# Side-chain replacements in a nanobody against a Hymenobacter lipocalin

Target, a lipocalin family protein from Hymenobacter (possibly one domain of it): MAKSWKMTAVTEKEGSEPAKDIYTDEPACLRDNVYQFQADGVFMMDEGTTRCDQAHPQTRTGTWAQSNSGTMLTATINLSTQPGVEASMEMRGTIESVSATRLVLVDKEATAGVATETRMTFTAQ

Starting nanobody (VHH): QVQLQESGGGLVQAGGSLRLSCAASGTISSSNIMGWYRQAPGKEREFVATIAITGIRFYADSVKGRFTISRDNAKNTVYLQMNSLKPEDTAVYYCAVEELGEDSKTYWGQGTQVTVSS

Predicted structure:
Amino acid sequence: MAKSWKMTAVTEKEGSEPAKDIYTDEPACLRDNVYQFQADGVFMMDEGTTRCDQAHPQTRTGTWAQSNSGTMLTATINLSTQPGVEASMEMRGTIESVSATRLVLVDKEATAGVATETRMTFTAQ
Amino acid sequence: QVQLQESGGGLVQAGGSLRLSCAASGTISSSNIMGWYRQAPGKEREFVATIAITGIRFYADSVKGRFTISRDNAKNTVYLQMNSLKPEDTAVYYCAVEELGEDSKTYWGQGTQVTVSS
Repeated sequence: MAKSWKMTAVTEKEGSEPAKDIYTDEPACLRDNVYQFQADGVFMMDEGTTRCDQAHPQTRTGTWAQSNSGTMLTATINLSTQPGVEASMEMRGTIESVSATRLVLVDKEATAGVATETRMTFTAQ
Repeated sequence: QVQLQESGGGLVQAGGSLRLSCAASGTISSSNIMGWYRQAPGKEREFVATIAITGIRFYADSVKGRFTISRDNAKNTVYLQMNSLKPEDTAVYYCAVEELGEDSKTYWGQGTQVTVSS
């Protein structure tokens, strides 16, 4: 988990429909972020070499943890350290797989009676 | 132009739950953030929650743990599940869609009233 990860795919699946890639349409500045889940529980998000808004911090930090016997990952960045901001950012999912090169998180939601599954794939850097 | 249609507001007792929905129609960029803001009488409009197309969620500290935001990208619809409602949550809730990128623009709905009685 302490490796640097880059999100390389996001797919969305509704019910029994085939999964659809929803990542390749993102602007490049949103697709080069780098994530770390450090062993001490520190979560880091770096916006990479390209930023959509140069006024944003290059690196944001927060915390992450596993729950449900280690199968659920939640990462949170507290944005309230910035003036006038009382908010936090959350990324969450069930760890579907993790290896030396690949991490897959799956977020499941039942919306209006239809199950929706978002699968985030990260590749080790 | 983008049109936003909110639904799901209403009157509920403290401790209760409501689910808000907002469907976006028209042409919006594929890279966007959808979410909710609220405005109580005599107060400025404040951030509640937003969600990016990738599923990354942002919450105001006042609602974190009680509200859950979600979205259906195929329908361009955002939802707000509001649990453990308090009288302080009483406000008009506005749906918002922010297009990301160089020419970002924010679109607003007409609002839906949420009233939480004590």

Numbering runs sequentially along each chain and follows no antibody scheme. Every structure and outcome here was computed, and nothing was measured.

The site spanned several target strands and a loop carrying the acidic Asp25 and Glu26. The binder's CDR2 lay along one strand, with Arg57 and Tyr59 forming backbone hydrogen bonds to target Glu90 and Ser88, and Phe58 resting on target Leu79 and Met89. CDR1 met the acidic loop, and framework residues widened the footprint.

1. The first candidate, with S30Y, R57G and Y59N, was a far poorer predicted binder than the starting design, which remained the incumbent (the best so far). It could not be placed reliably on the target. Binder Arg57 had formed a salt bridge with target Asp107, which glycine cannot make, but the three replacements could not be judged separately.

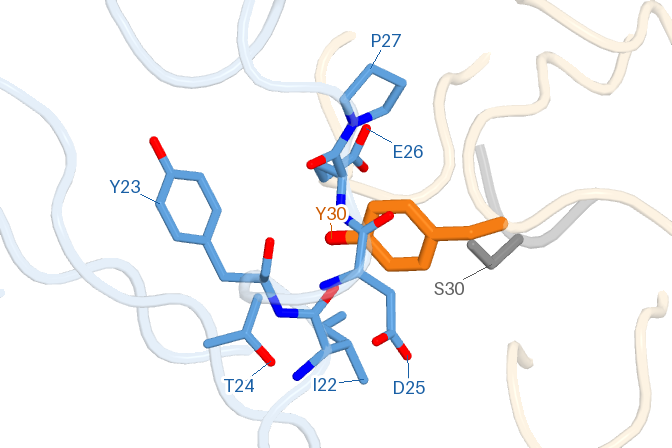
S30Y, laid onto the earlier design's pose near target Asp25, Glu26 and Pro27, with the old side chain gray, the new one orange and target residues blue. The close-ups each come from a single predicted structure, whose polar contacts are dashed; the text counts only contacts that most of the models share.

2. I53R with G55H was predicted to be beneficial, and this candidate became the incumbent. Binder residue 53 shifted its contact from target Glu26 to Ile22. Where Gly55 had only grazed target Glu90, histidine hydrogen-bonded to target Glu12 and lay against Thr118. Either replacement could have supplied the gain.

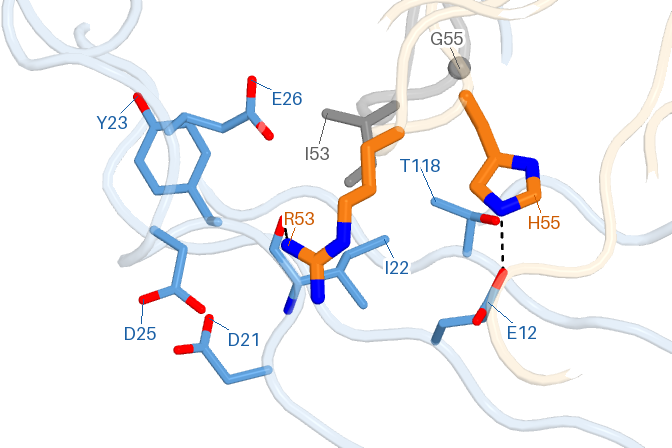
I53R and G55H with target Glu12, Ile22, Glu26 and Thr118.

3. S31K and H55Y made binding far less likely, by the model, and were dropped. Binder Ser31 had touched target Pro27, and His55 had bonded to target Glu12, but now no dependable arrangement emerged. Tyrosine may have been too bulky, though the lysine could equally have been responsible.

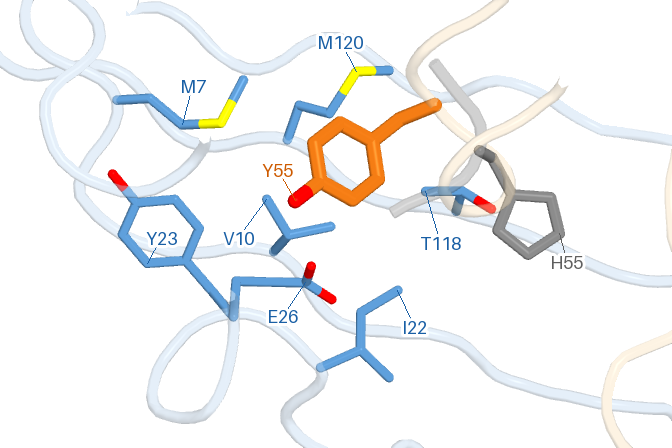
H55Y with target Val10, Ile22, Thr118 and Met120.

4. The pair S30K and H55K was predicted to be neutral, so the incumbent stayed. Binder Lys55 formed salt bridges with target Glu12 and Glu109 and a hydrogen bond to Thr118, while binder residue 30 lost its contact with target Asp25. The effects may have cancelled, or the new charge pairs may have barely repaid the cost of shedding water.

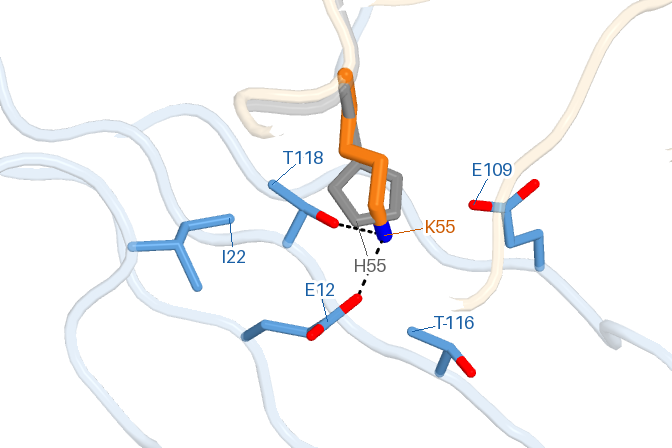
H55K with target Glu12, Glu109 and Thr118.

5. A candidate carrying S31N, A52R and H55G was superior by the score and took over as incumbent. Binder Ala52 had made no lasting contact, whereas arginine reached target Glu26 to form a salt bridge. Binder Asn31 still touched target Pro27, the restored Gly55 gave up the bond to target Glu12, and framework Ala74 newly met target Glu14. The salt bridge was a plausible source of the gain, but was not tested alone.

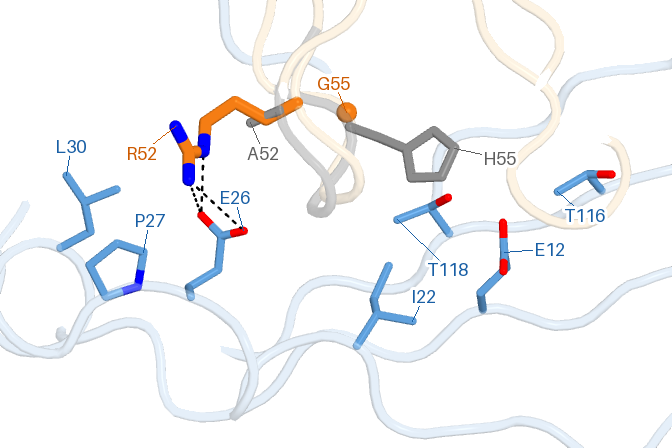
H55G and A52R with target Glu12, Glu26, Leu30 and Thr118.

6. With R52D and F58W, the nanobody was predicted to bind far worse, and neither was kept. The model found no convincing placement. Aspartate would have put a negative charge near target Glu26, and tryptophan may have overfilled the space beside target Leu79 and Met89.

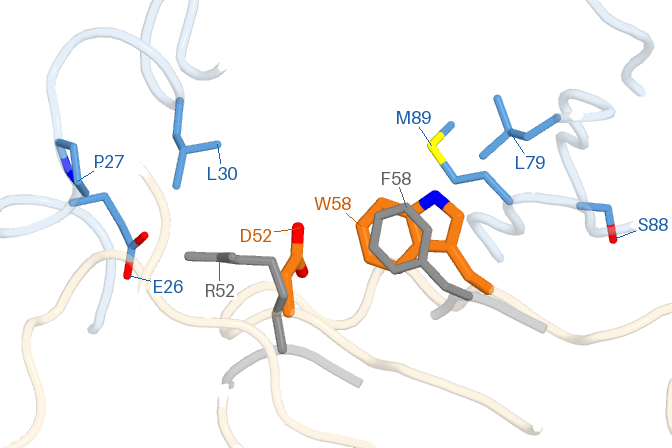
F58W and R52D with target Glu26, Leu79 and Met89.

7. R57T alone was predicted to be strongly deleterious and was rejected. Binder Arg57 had paired its backbone with target Glu90 and its charge with target Asp107; with threonine, the complex had no reliable geometry. Threonine generally suits strands, so the loss suggested that arginine's reach and charge mattered, despite the positive target Arg92 nearby.

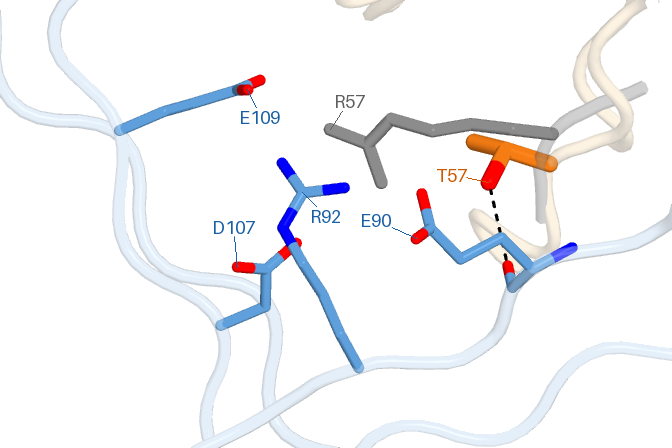
R57T with target Glu90, Arg92 and Asp107.

8. R52L plus T54Q gave a poorer predicted binder, leaving the incumbent in place. Binder Leu52 lost the salt bridge to target Glu26 and found no steady substitute. Binder Gln54 kept threonine's contact with target Val10 but not with Glu26. Framework contacts also shifted, but the double withdrawal from Glu26 seemed the likelier cause.

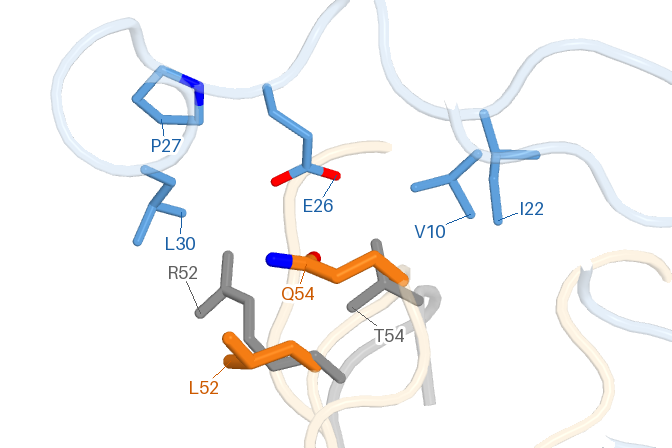
T54Q and R52L with target Val10, Ile22 and Glu26.

9. The combination of S30Y, T54I and F58H was far inferior by the score and was set aside. With no trustworthy placement, new contacts could not be read. Histidine is more polar than phenylalanine and may have suited target Leu79 and Met89 poorly, although the other replacements could have contributed.

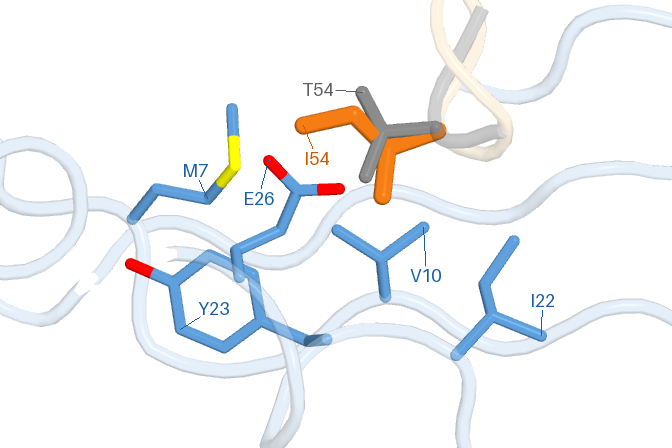
T54I with target Met7, Val10, Ile22 and Glu26.

10. T54I with E102D produced a better predicted binder and a new incumbent. Binder Ile54 kept threonine's contacts with target Val10 and Glu26 and added Ile22, as might be expected of a larger nonpolar group on a hydrophobic patch. CDR3 residue 102 made no steady contact before or after. The contacts pointed to position 54, without excluding an indirect effect of E102D.

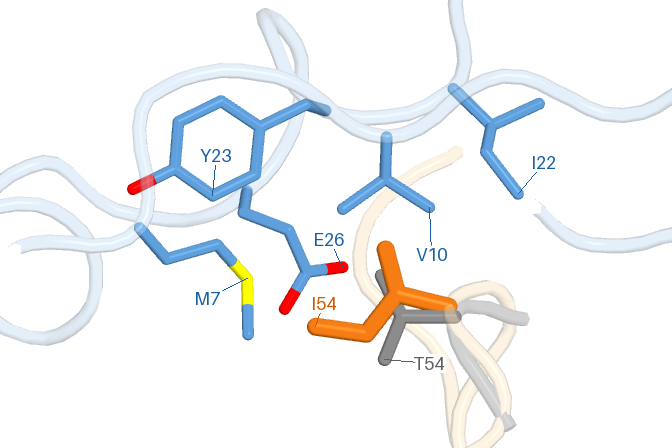
T54I beside target Val10, Ile22, Tyr23 and Glu26.

11. The candidate with S30Y and R52Y was far less likely to bind, by the model, and was discarded. Binder Tyr30 touched target Asp25 much as serine had. Binder Tyr52 leaned on target Leu30 instead of pairing with Glu26, and a salt bridge from binder Arg53 to target Asp25 also vanished. Aromatic packing apparently did not replace charge pairing at this loop, though neither tyrosine was tested alone.

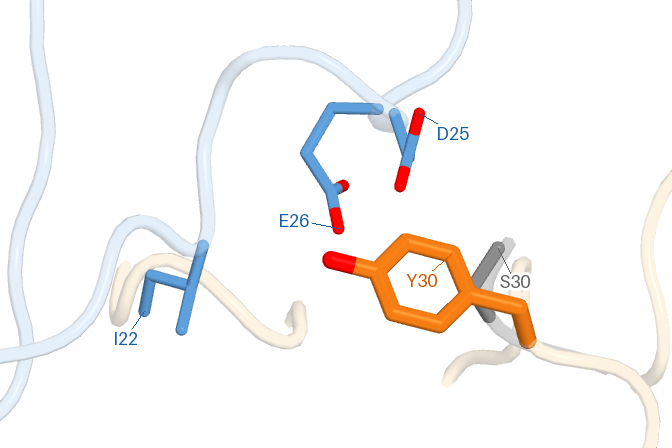
S30Y with target Ile22, Asp25 and Glu26.

12. I54D was predicted to be strongly deleterious, so isoleucine stayed. It had nestled against target Val10, Ile22 and Glu26, whereas aspartate only brushed the patch. Binder Arg52 and Arg53 also lost their salt bridges to target Glu26 and Asp25. A carboxylate among hydrophobic groups and beside a glutamate probably unsettled this whole stretch of CDR2.

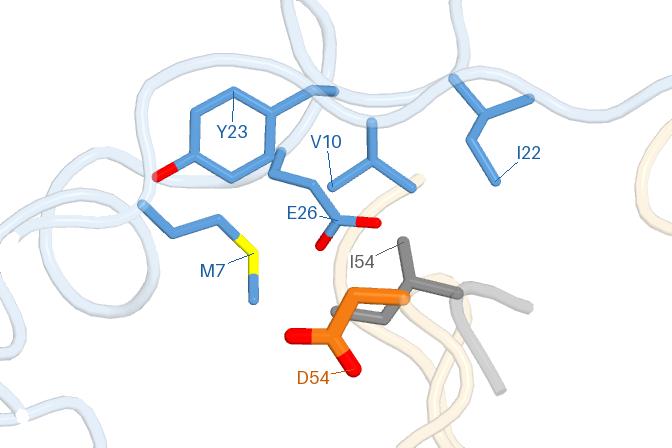
I54D with target Met7, Val10, Ile22 and Glu26.

13. The I33L candidate was predicted to bind better and became the incumbent. Neither side chain at this CDR1 position made steady contact with the target. Elsewhere, binder Arg52 gained contact with target Leu30 and binder Asp72 a hydrogen bond to target Thr116, while binder Arg53 lost its bridge to target Asp25. Leucine may have adjusted how the loops sat, but direct contacts did not explain the gain.

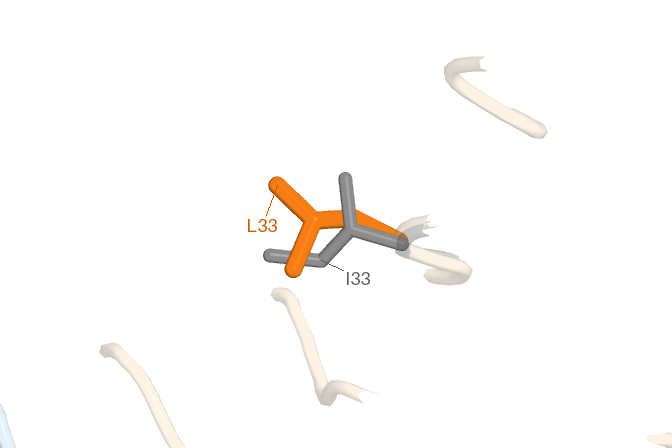
I33L, with no target residue close enough to be drawn.

14. S30H together with R57P was far inferior by the score and was not carried forward. Binder His30 added a hydrogen bond to target Asp25. Binder Pro57 retained a backbone bond to target Glu90 but lost the salt bridge to Asp107, and framework Arg19 and Lys64 lost contacts too. Proline lacks both a charge and a backbone NH, so it plausibly fitted this strand pairing poorly.

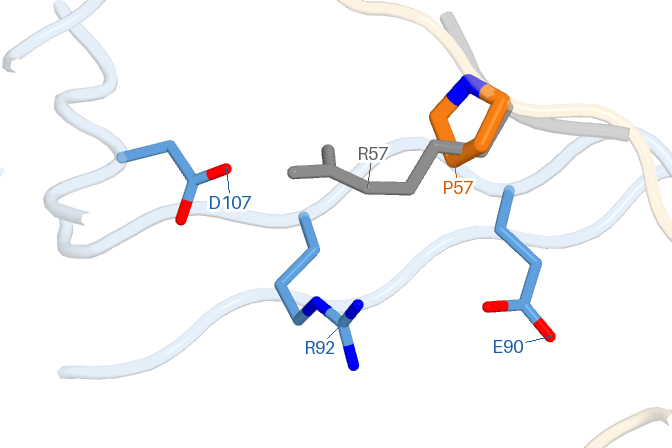
R57P with target Glu90, Arg92 and Asp107.

15. R52K, I54P and F58I yielded a far poorer predicted binder, and the incumbent held. No credible complex was modelled. The replacements had altered the binder's partners for target Glu26, the Val10 patch and the Leu79–Met89 surface all at once, so none could be singled out.

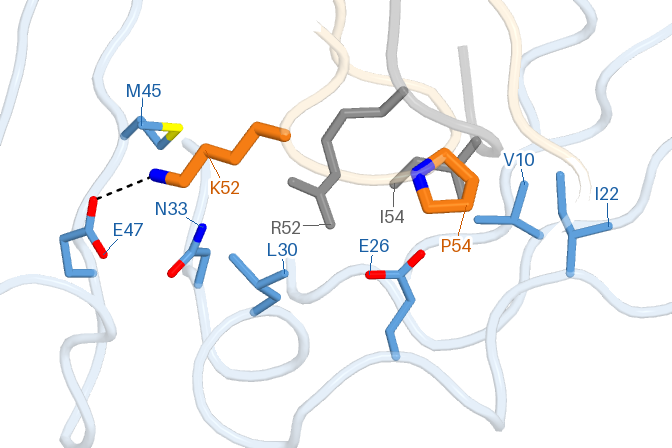
I54P and R52K with target Val10, Ile22, Glu26 and Leu30.

16. With I54S alone, the candidate was predicted to bind far worse and was dropped. Isoleucine had touched target Met7, Val10, Ile22 and Glu26; serine reached only Val10. Binder Arg53 gained salt bridges to target Glu12 and Asp25, but these apparently could not make up for the lost hydrophobic packing.

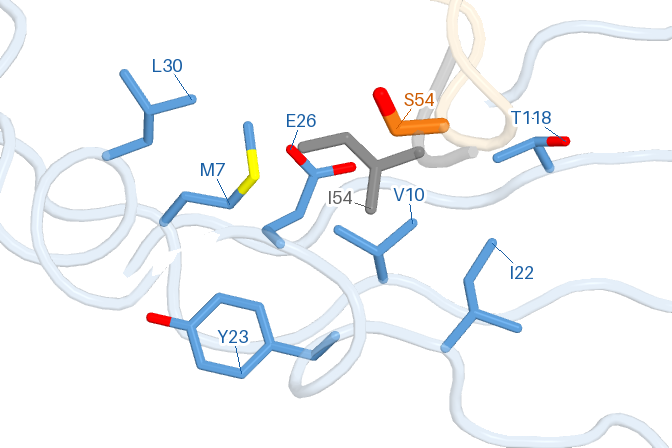
I54S with target Met7, Val10, Ile22 and Glu26.

17. F58P made binding far less likely, by the model, and phenylalanine was retained. Its ring had covered target Leu79 and Met89, and the candidate had no dependable placement. Proline probably both removed that cover and distorted the backbone between binder Arg57 and Tyr59, which paired with the target strand.

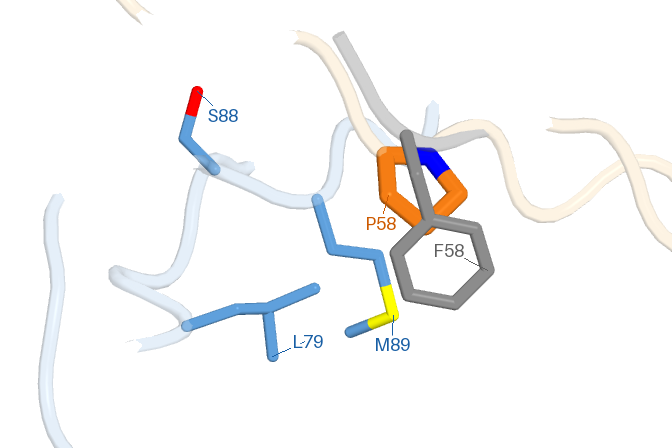
F58P with target Leu79, Ser88 and Met89.

18. S30H by itself was predicted to be neutral, and the incumbent was unchanged. Histidine kept serine's contact with target Asp25 and added a hydrogen bond, while binder Ile56 gained contact with target Met91 and binder Asp72 lost its bond to target Thr116. This result implicated R57P as the main cause of the loss in candidate 14.

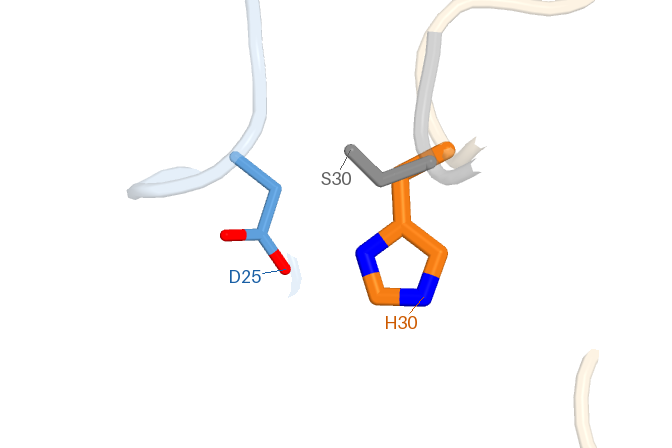
S30H with target Asp25.

The best design overall was candidate 13, which carried S31N, I33L, A52R, I53R, T54I and E102D. It was a far better predicted binder than the start, with a confidently modelled interface.

Final nanobody: QVQLQESGGGLVQAGGSLRLSCAASGTISSNNLMGWYRQAPGKEREFVATIRRIGIRFYADSVKGRFTISRDNAKNTVYLQMNSLKPEDTAVYYCAVEELGDDSKTYWGQGTQVTVSS

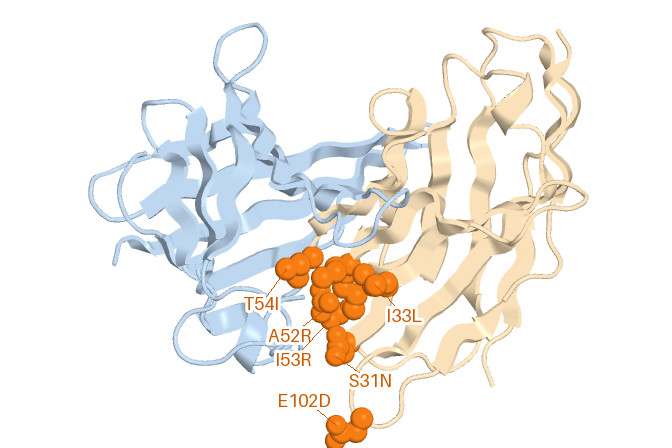
The whole final complex, with the target pale blue, the binder pale orange and side chains that differ from the start as orange spheres.

For this target, the predictions favored an interface carried by CDR2. Binder residues 57 to 59 paired with the target strand, and did best with arginine at 57 reaching target Asp107 and phenylalanine at 58 covering target Leu79 and Met89. Binder position 54 favored a hydrophobic side chain, isoleucine, against target Met7, Val10 and Ile22. Arginine at 52 appeared to suit target Glu26, although it was only ever changed alongside other residues. Leucine at 33 helped without a steady contact, and framework residues such as Arg19, Lys64 and Lys75 paired with target glutamates.

The predictions argued against a small polar or acidic residue at binder position 54, proline at 57 or 58, and giving up either Arg52 or Arg57. Tyrosine at 30 appeared only in much poorer candidates, but never alone. Extra polar contacts from positions 30 and 55 brought no clear benefit of their own.